Tuning an antibody Fv against a Leptospira VOC family protein

The target, a VOC family protein from Leptospira or possibly one domain of it, had this sequence: MPEQNVSRNKTLNLYSINLAGGENCSEPLHFYQSILGGKVLKESFGHAELELQSGLRIVFSKETEHCPVRGGTLTLHMSQNDPIDRILSHCQLLQDVPTQGYSLYEDHWGNWIWLYFAKN

The starting Fv had these chains: VH: EVQLVQSGPEVKKPGASIKVSCRASGYTFTRGTITWVRQAPGQGLEWMGWINGSGGKTNSAQKFQGRVTMTTDTSTSTAYMEVRSLRSDDTAVYYCARLLLVLPDDLNKDYWGQGTLVTVSS VL: DIVMTQSPLSLPVTLGQPASISCRSSRGIPEKFGIRFLNWFQQRPGQSPRRLIHNVSKLVSGVPDRFSGSGSRTDFTLKISRVEAEDVGVYYCMQYQRGRYTFGQGTKVEIK

Numbering runs sequentially along each chain and follows no antibody scheme. Residues marked VH or VL belong to the binder, and all others to the target. Every structure and binding outcome here was estimated by computation, and none was measured.

The site centred on a target strand running from Cys91 to Asp96. The VH CDR3 loop lay along it, while VH CDR2 met the preceding helix at Leu88 to His90. VL CDR1 gathered around Trp112, and VL CDR3 reached Gln92 and Glu106. Each design was made from, and compared with, the best one so far, called the parent.

1. Swapping VH Trp50 to Tyr, VH Lys57 to Asn, VH Leu100 to Phe and VH Leu101 to Trp weakened predicted binding. In the parent, VH Trp50 rested on Gln92, VH Lys57 met the end of the helix, and the leucines covered Leu93 to Gln95. The larger rings may have crowded the strand, but the variant could not be placed reliably, leaving the cause open.

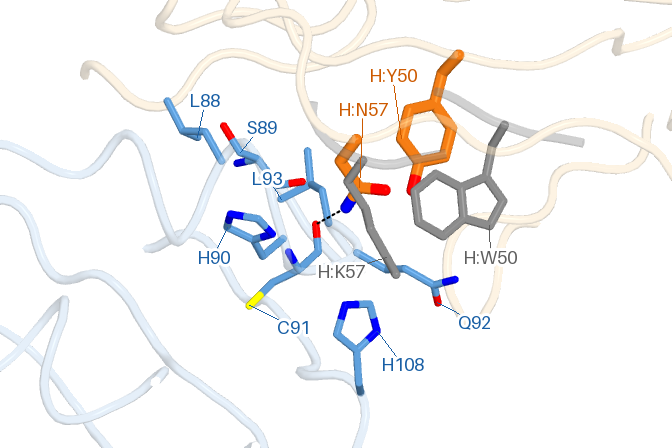
VH Lys57 to Asn and VH Trp50 to Tyr near Leu88 to Leu93 and His108, with old side chains gray, new ones orange and target residues blue. Dashes in these pictures mark polar contacts in a single prediction; the discussion ignores those that don't recur across predictions.

2. The design with VH Gly32 to Pro, VH Pro104 to Val, VH Leu107 to Val and VL Lys32 to Leu underperformed in silico. VL Lys32 had formed a salt bridge with Glu106 and a hydrogen bond to the Gly110 backbone, neither of which a leucine side chain can make. VH Pro104 had lain against Gln95 and Val97. No trustworthy pose emerged to show which change mattered.

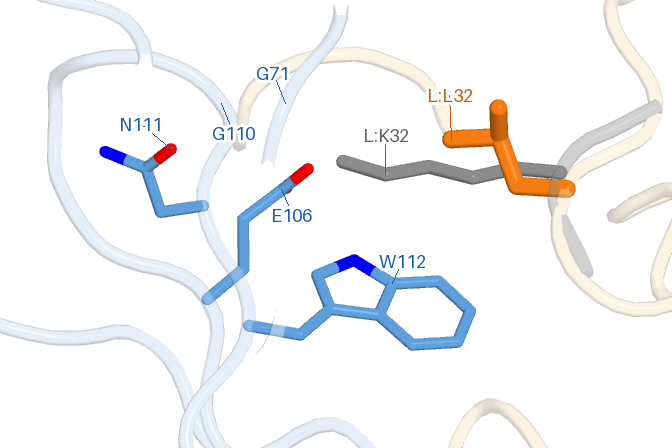
VL Lys32 to Leu, laid onto the parent's pose beside Glu106, Gly110 and Trp112.

3. VH Thr30 to Leu with VL Gly99 to Ser was predicted to be neutral, and the parent stayed. Before and after, VH position 30 only grazed Leu88, and VL position 99 only brushed Gln92 and Glu106. A new hydrogen bond from VH Ser54 to the Leu88 backbone brought no evident advantage.

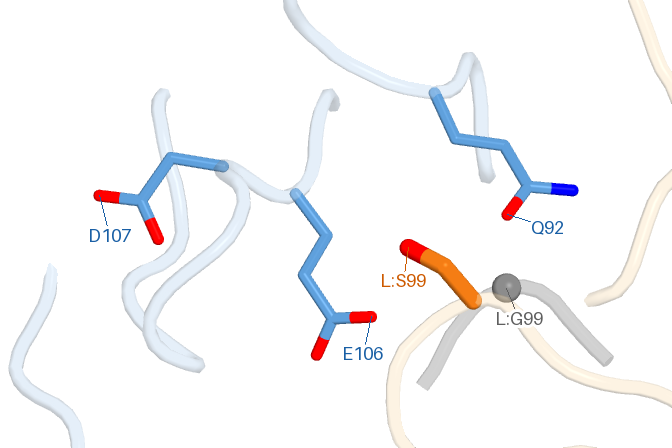
VL Gly99 to Ser beside Gln92, Glu106 and Asp107.

4. VL Lys32 to Arg and VL Tyr96 to Arg together outperformed the parent in silico and were carried forward. VL Arg32 gave up the Glu106 salt bridge but added hydrogen bonds to Thr73 and the backbone of Gly71 and Gly72. VL Arg96 took over that bridge and bonded to Gln92, so the pair plausibly satisfied both the acid and the loop. The pose also shifted, passing the backbone pairing with Leu94 from VH Leu101 to VH Leu103.

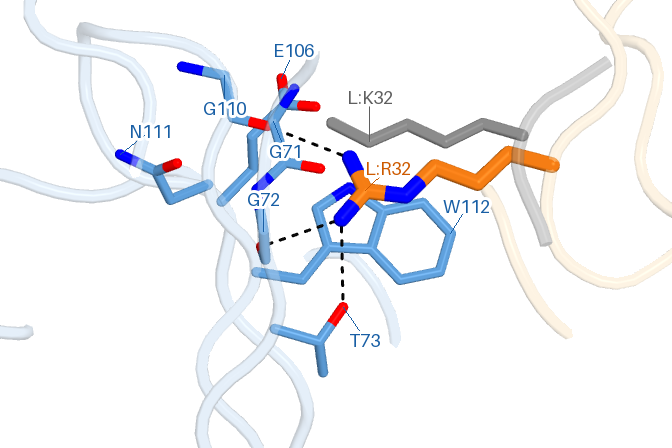
VL Lys32 to Arg among Gly71, Gly72, Thr73, Glu106, Gly110 and Trp112.

5. Swapping VH Arg31 to Phe, VH Leu101 to Phe, VL Phe33 to Asn and VL Gly99 to Ala left predicted binding about level, and none was retained. VH position 31 lost the salt bridge it made with Asp96 in the parent. As the pose moved, VH Phe101 took up the backbone pairing with Leu94, while VL Asn33 stayed against Trp112. Gains and losses may have cancelled.

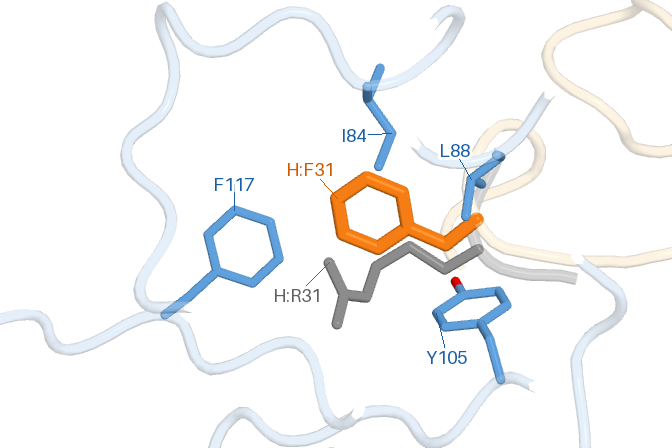
VH Arg31 to Phe near Leu88, Tyr105 and Phe117, with the parent laid onto the new pose.

6. The combination of VH Arg31 to Tyr, VH Thr33 to Met, VH Asn52 to Met and VL Phe33 to Leu was far inferior by the score. It removed the charge that paired with Asp96, the amide that bonded to the Leu88 and Cys91 backbone, and a ring lying on Trp112. Lost polar bonds or added bulk could have been responsible, but the modelled complex was too uncertain to tell.

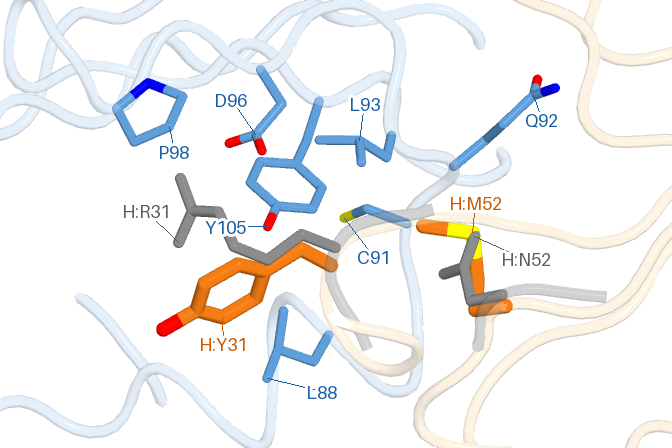
VH Arg31 to Tyr and VH Asn52 to Met, overlaid on the parent's pose near Leu88, Cys91 and Asp96.

7. VH Asn52 to Gly, made alone, was roughly neutral in silico and was not adopted. The hydrogen bonds to the Leu88 and Cys91 backbone vanished, while VH Arg31 settled against Leu88 and VH Thr33 against Gln92. Those bonds therefore seemed dispensable, at least with a small replacement.

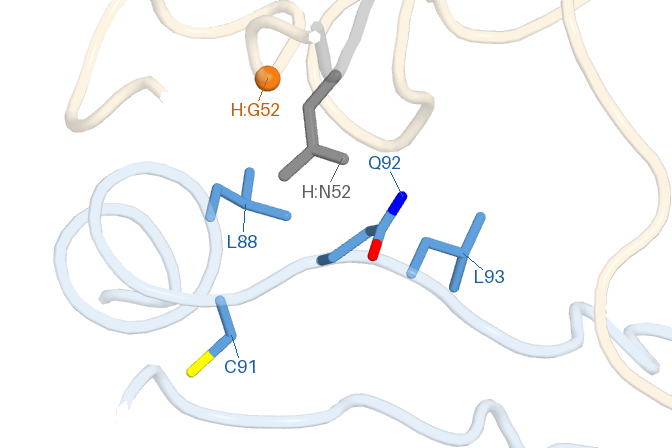
VH Asn52 to Gly beside Leu88, Cys91, Gln92 and Leu93.

8. VH Asn52 to Tyr with VH Asp106 to Trp was predicted to be strongly deleterious. VH Asp106 had paired backbones with Asp96, touched Pro98 and hydrogen bonded to Thr99. The variant gave no dependable pose. Since glycine was tolerated at VH position 52 while methionine and tyrosine accompanied large losses, crowding was a plausible cause, though neither larger residue was tested alone.

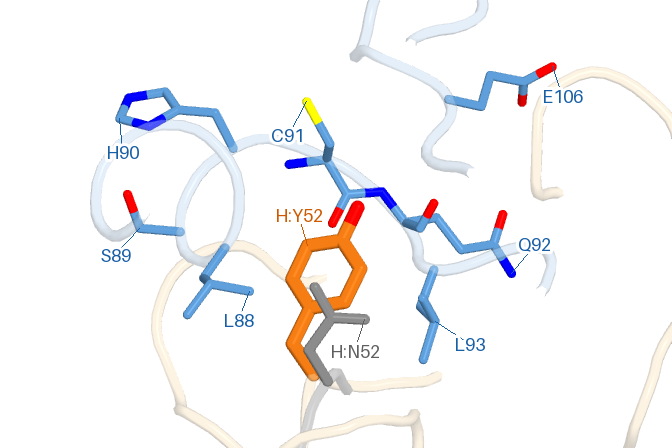
VH Asn52 to Tyr, placed on the parent's pose against Leu88 to Leu93.

9. With VH Leu103 to Phe and VH Asp105 to Leu, predicted binding hardly changed, so the parent stood. VH Leu103 had paired with the Leu94 backbone and nestled against Gln95, Leu104 and Trp114, whereas the phenylalanine only skimmed Gln95. New contacts with Gln95 from VH Leu105 and VH Val102 perhaps made up the difference.

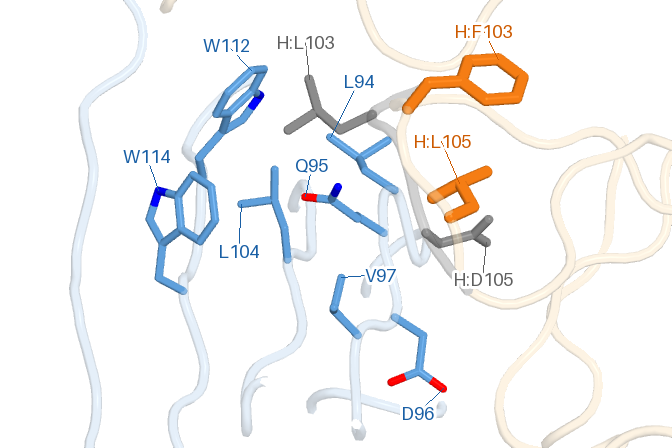
VH Leu103 to Phe and VH Asp105 to Leu near Leu94 to Val97, Leu104 and Trp114.

10. Swapping VH Lys57 to Ala and VH Leu100 to Met was expected to help, and this design became the parent. VH Ala57 lost the lysine's hydrogen bond to His108, stayed against His90, and paired backbones with Leu88 instead of Ser89. Elsewhere, the VL Gly99 backbone gained a bond to Glu106. A short side chain may have fitted the helix end better, although VH Met100, which like the leucine made no lasting contact, could have acted indirectly.

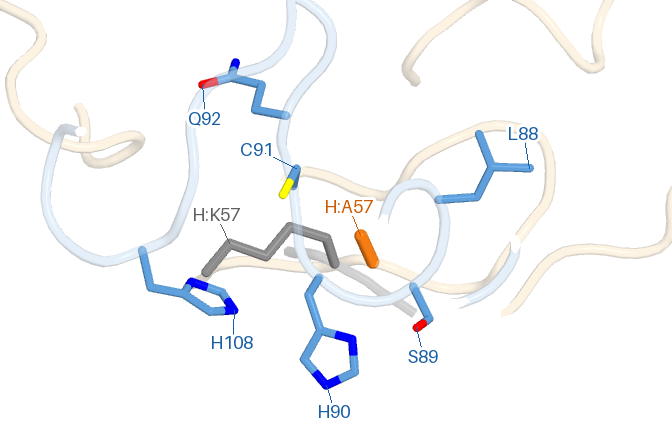
VH Lys57 to Ala beside Leu88, Ser89, His90 and His108.

11. VH Gly55 to Thr with VH Leu101 to Gly was expected to hurt greatly. VH Leu101 had covered Leu94 and Gln95, and glycine would remove that cover and could loosen the loop. VH Gly55 had no persistent contact, but threonine might have strained its turn. Without a credible pose, both explanations remained tentative.

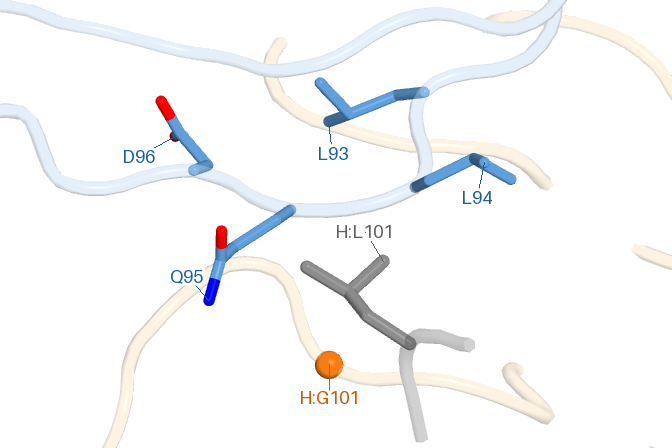
VH Leu101 to Gly, superimposed on the parent's pose along Leu93 to Asp96.

12. The single swap VH Ser54 to Asn was predicted to be beneficial and was kept. Serine had scarcely reached Leu88, whereas the longer asparagine rested on it and hydrogen bonded to Asp85. The amide apparently suited a helix face with an acid beside a hydrophobic residue, even though VH Arg31 lost its bridge to Asp96.

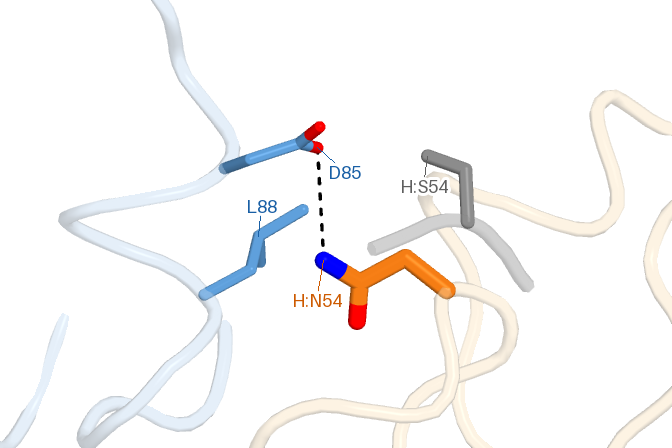
VH Ser54 to Asn beside Asp85 and Leu88.

13. VL Phe33 to Asn, now on its own, was superior by the score and joined the parent. Both side chains lay against Trp112, so the local contacts did not explain the gain. The salt bridge between VH Arg31 and Asp96 returned and may have contributed. In design 5, the accompanying swaps or the different parent could have hidden this benefit.

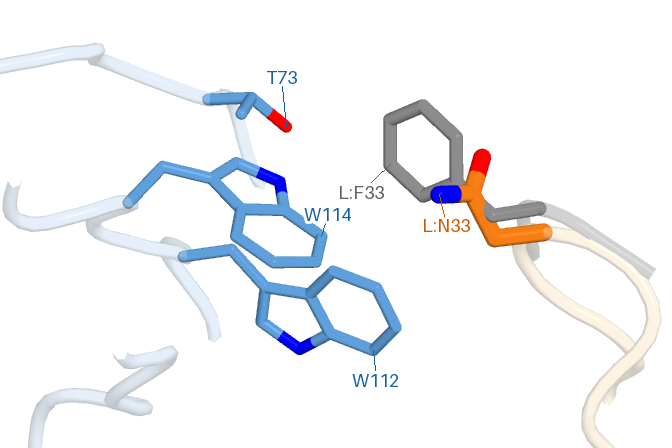
VL Phe33 to Asn near Thr73, Trp112 and Trp114.

14. Swapping VH Thr30 to Arg, VH Gly32 to Phe, VH Leu101 to Phe and VL Arg32 to Lys strengthened predicted binding, and all were kept. VH Arg30 formed a salt bridge with Asp85, and VH Phe32 covered Leu93 and Asp96, where glycine had made no stable contact. VH Phe101 replaced VH Leu103 in pairing with the Leu94 backbone, and VH Met100 now met Leu93 and Gln95. VL Lys32 lost the Thr73 bond but held the backbone of Gly71, Gly72 and Gly110. Added charge pairing and fuller packing probably helped, though no swap could be credited alone.

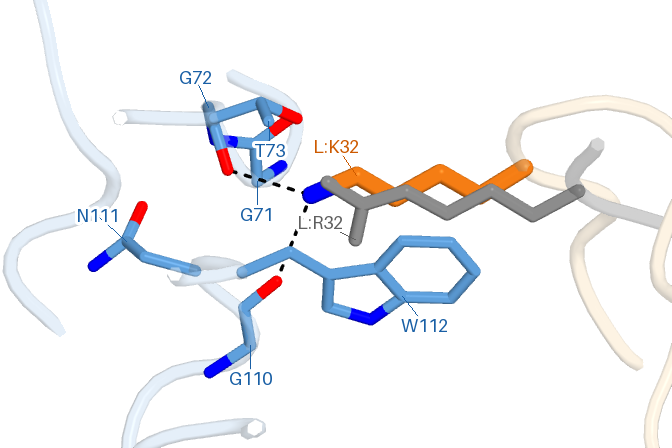
VL Arg32 to Lys among Gly71, Gly72, Thr73, Gly110 and Trp112.

Design 14 was the best overall, with a confidently modelled interface and predicted binding far stronger than at the start. Its sequence was: VH: EVQLVQSGPEVKKPGASIKVSCRASGYTFRRFTITWVRQAPGQGLEWMGWINGNGGATNSAQKFQGRVTMTTDTSTSTAYMEVRSLRSDDTAVYYCARLMFVLPDDLNKDYWGQGTLVTVSS VL: DIVMTQSPLSLPVTLGQPASISCRSSRGIPEKNGIRFLNWFQQRPGQSPRRLIHNVSKLVSGVPDRFSGSGSRTDFTLKISRVEAEDVGVYYCMQRQRGRYTFGQGTKVEIK

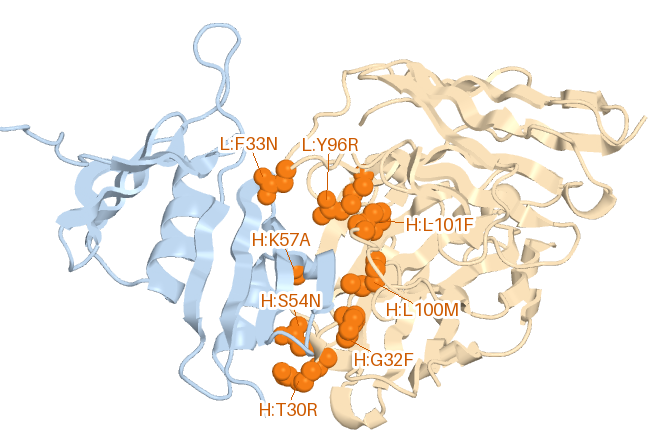
The whole final complex, with the target pale blue, the binder pale orange and side chains that differ from the start as orange spheres.

Along the central strand, the predictions favored backbone pairing between VH CDR3 and Leu94, with hydrophobic side chains at VH positions 32 and 100 to 102. VH position 101 accommodated leucine or phenylalanine. At the helix, they favored asparagine at VH position 54 facing Asp85 and Leu88 and, as part of a paired swap, a small residue at VH position 57.

Around this core, the preferred design set positive charges against the target's acids: VH Arg30 at Asp85, VH Arg31 at Asp96, VL Arg96 at Glu106 and VL Arg98 at Glu63. Lysine or arginine at VL position 32 supplied hydrogen bonds to loop backbones, while VL Asn33, VL Ile35 and VL Phe37 surrounded Trp112. Only the asparagines at VH position 54 and VL position 33 had their predicted benefit isolated.

The predictions disfavored designs with bulky residues at VH position 52, glycine or tryptophan at VH position 101, tryptophan at VH position 106, or leucine at VL position 32. Each came with other swaps, so the case for avoiding any one of them remained an inference.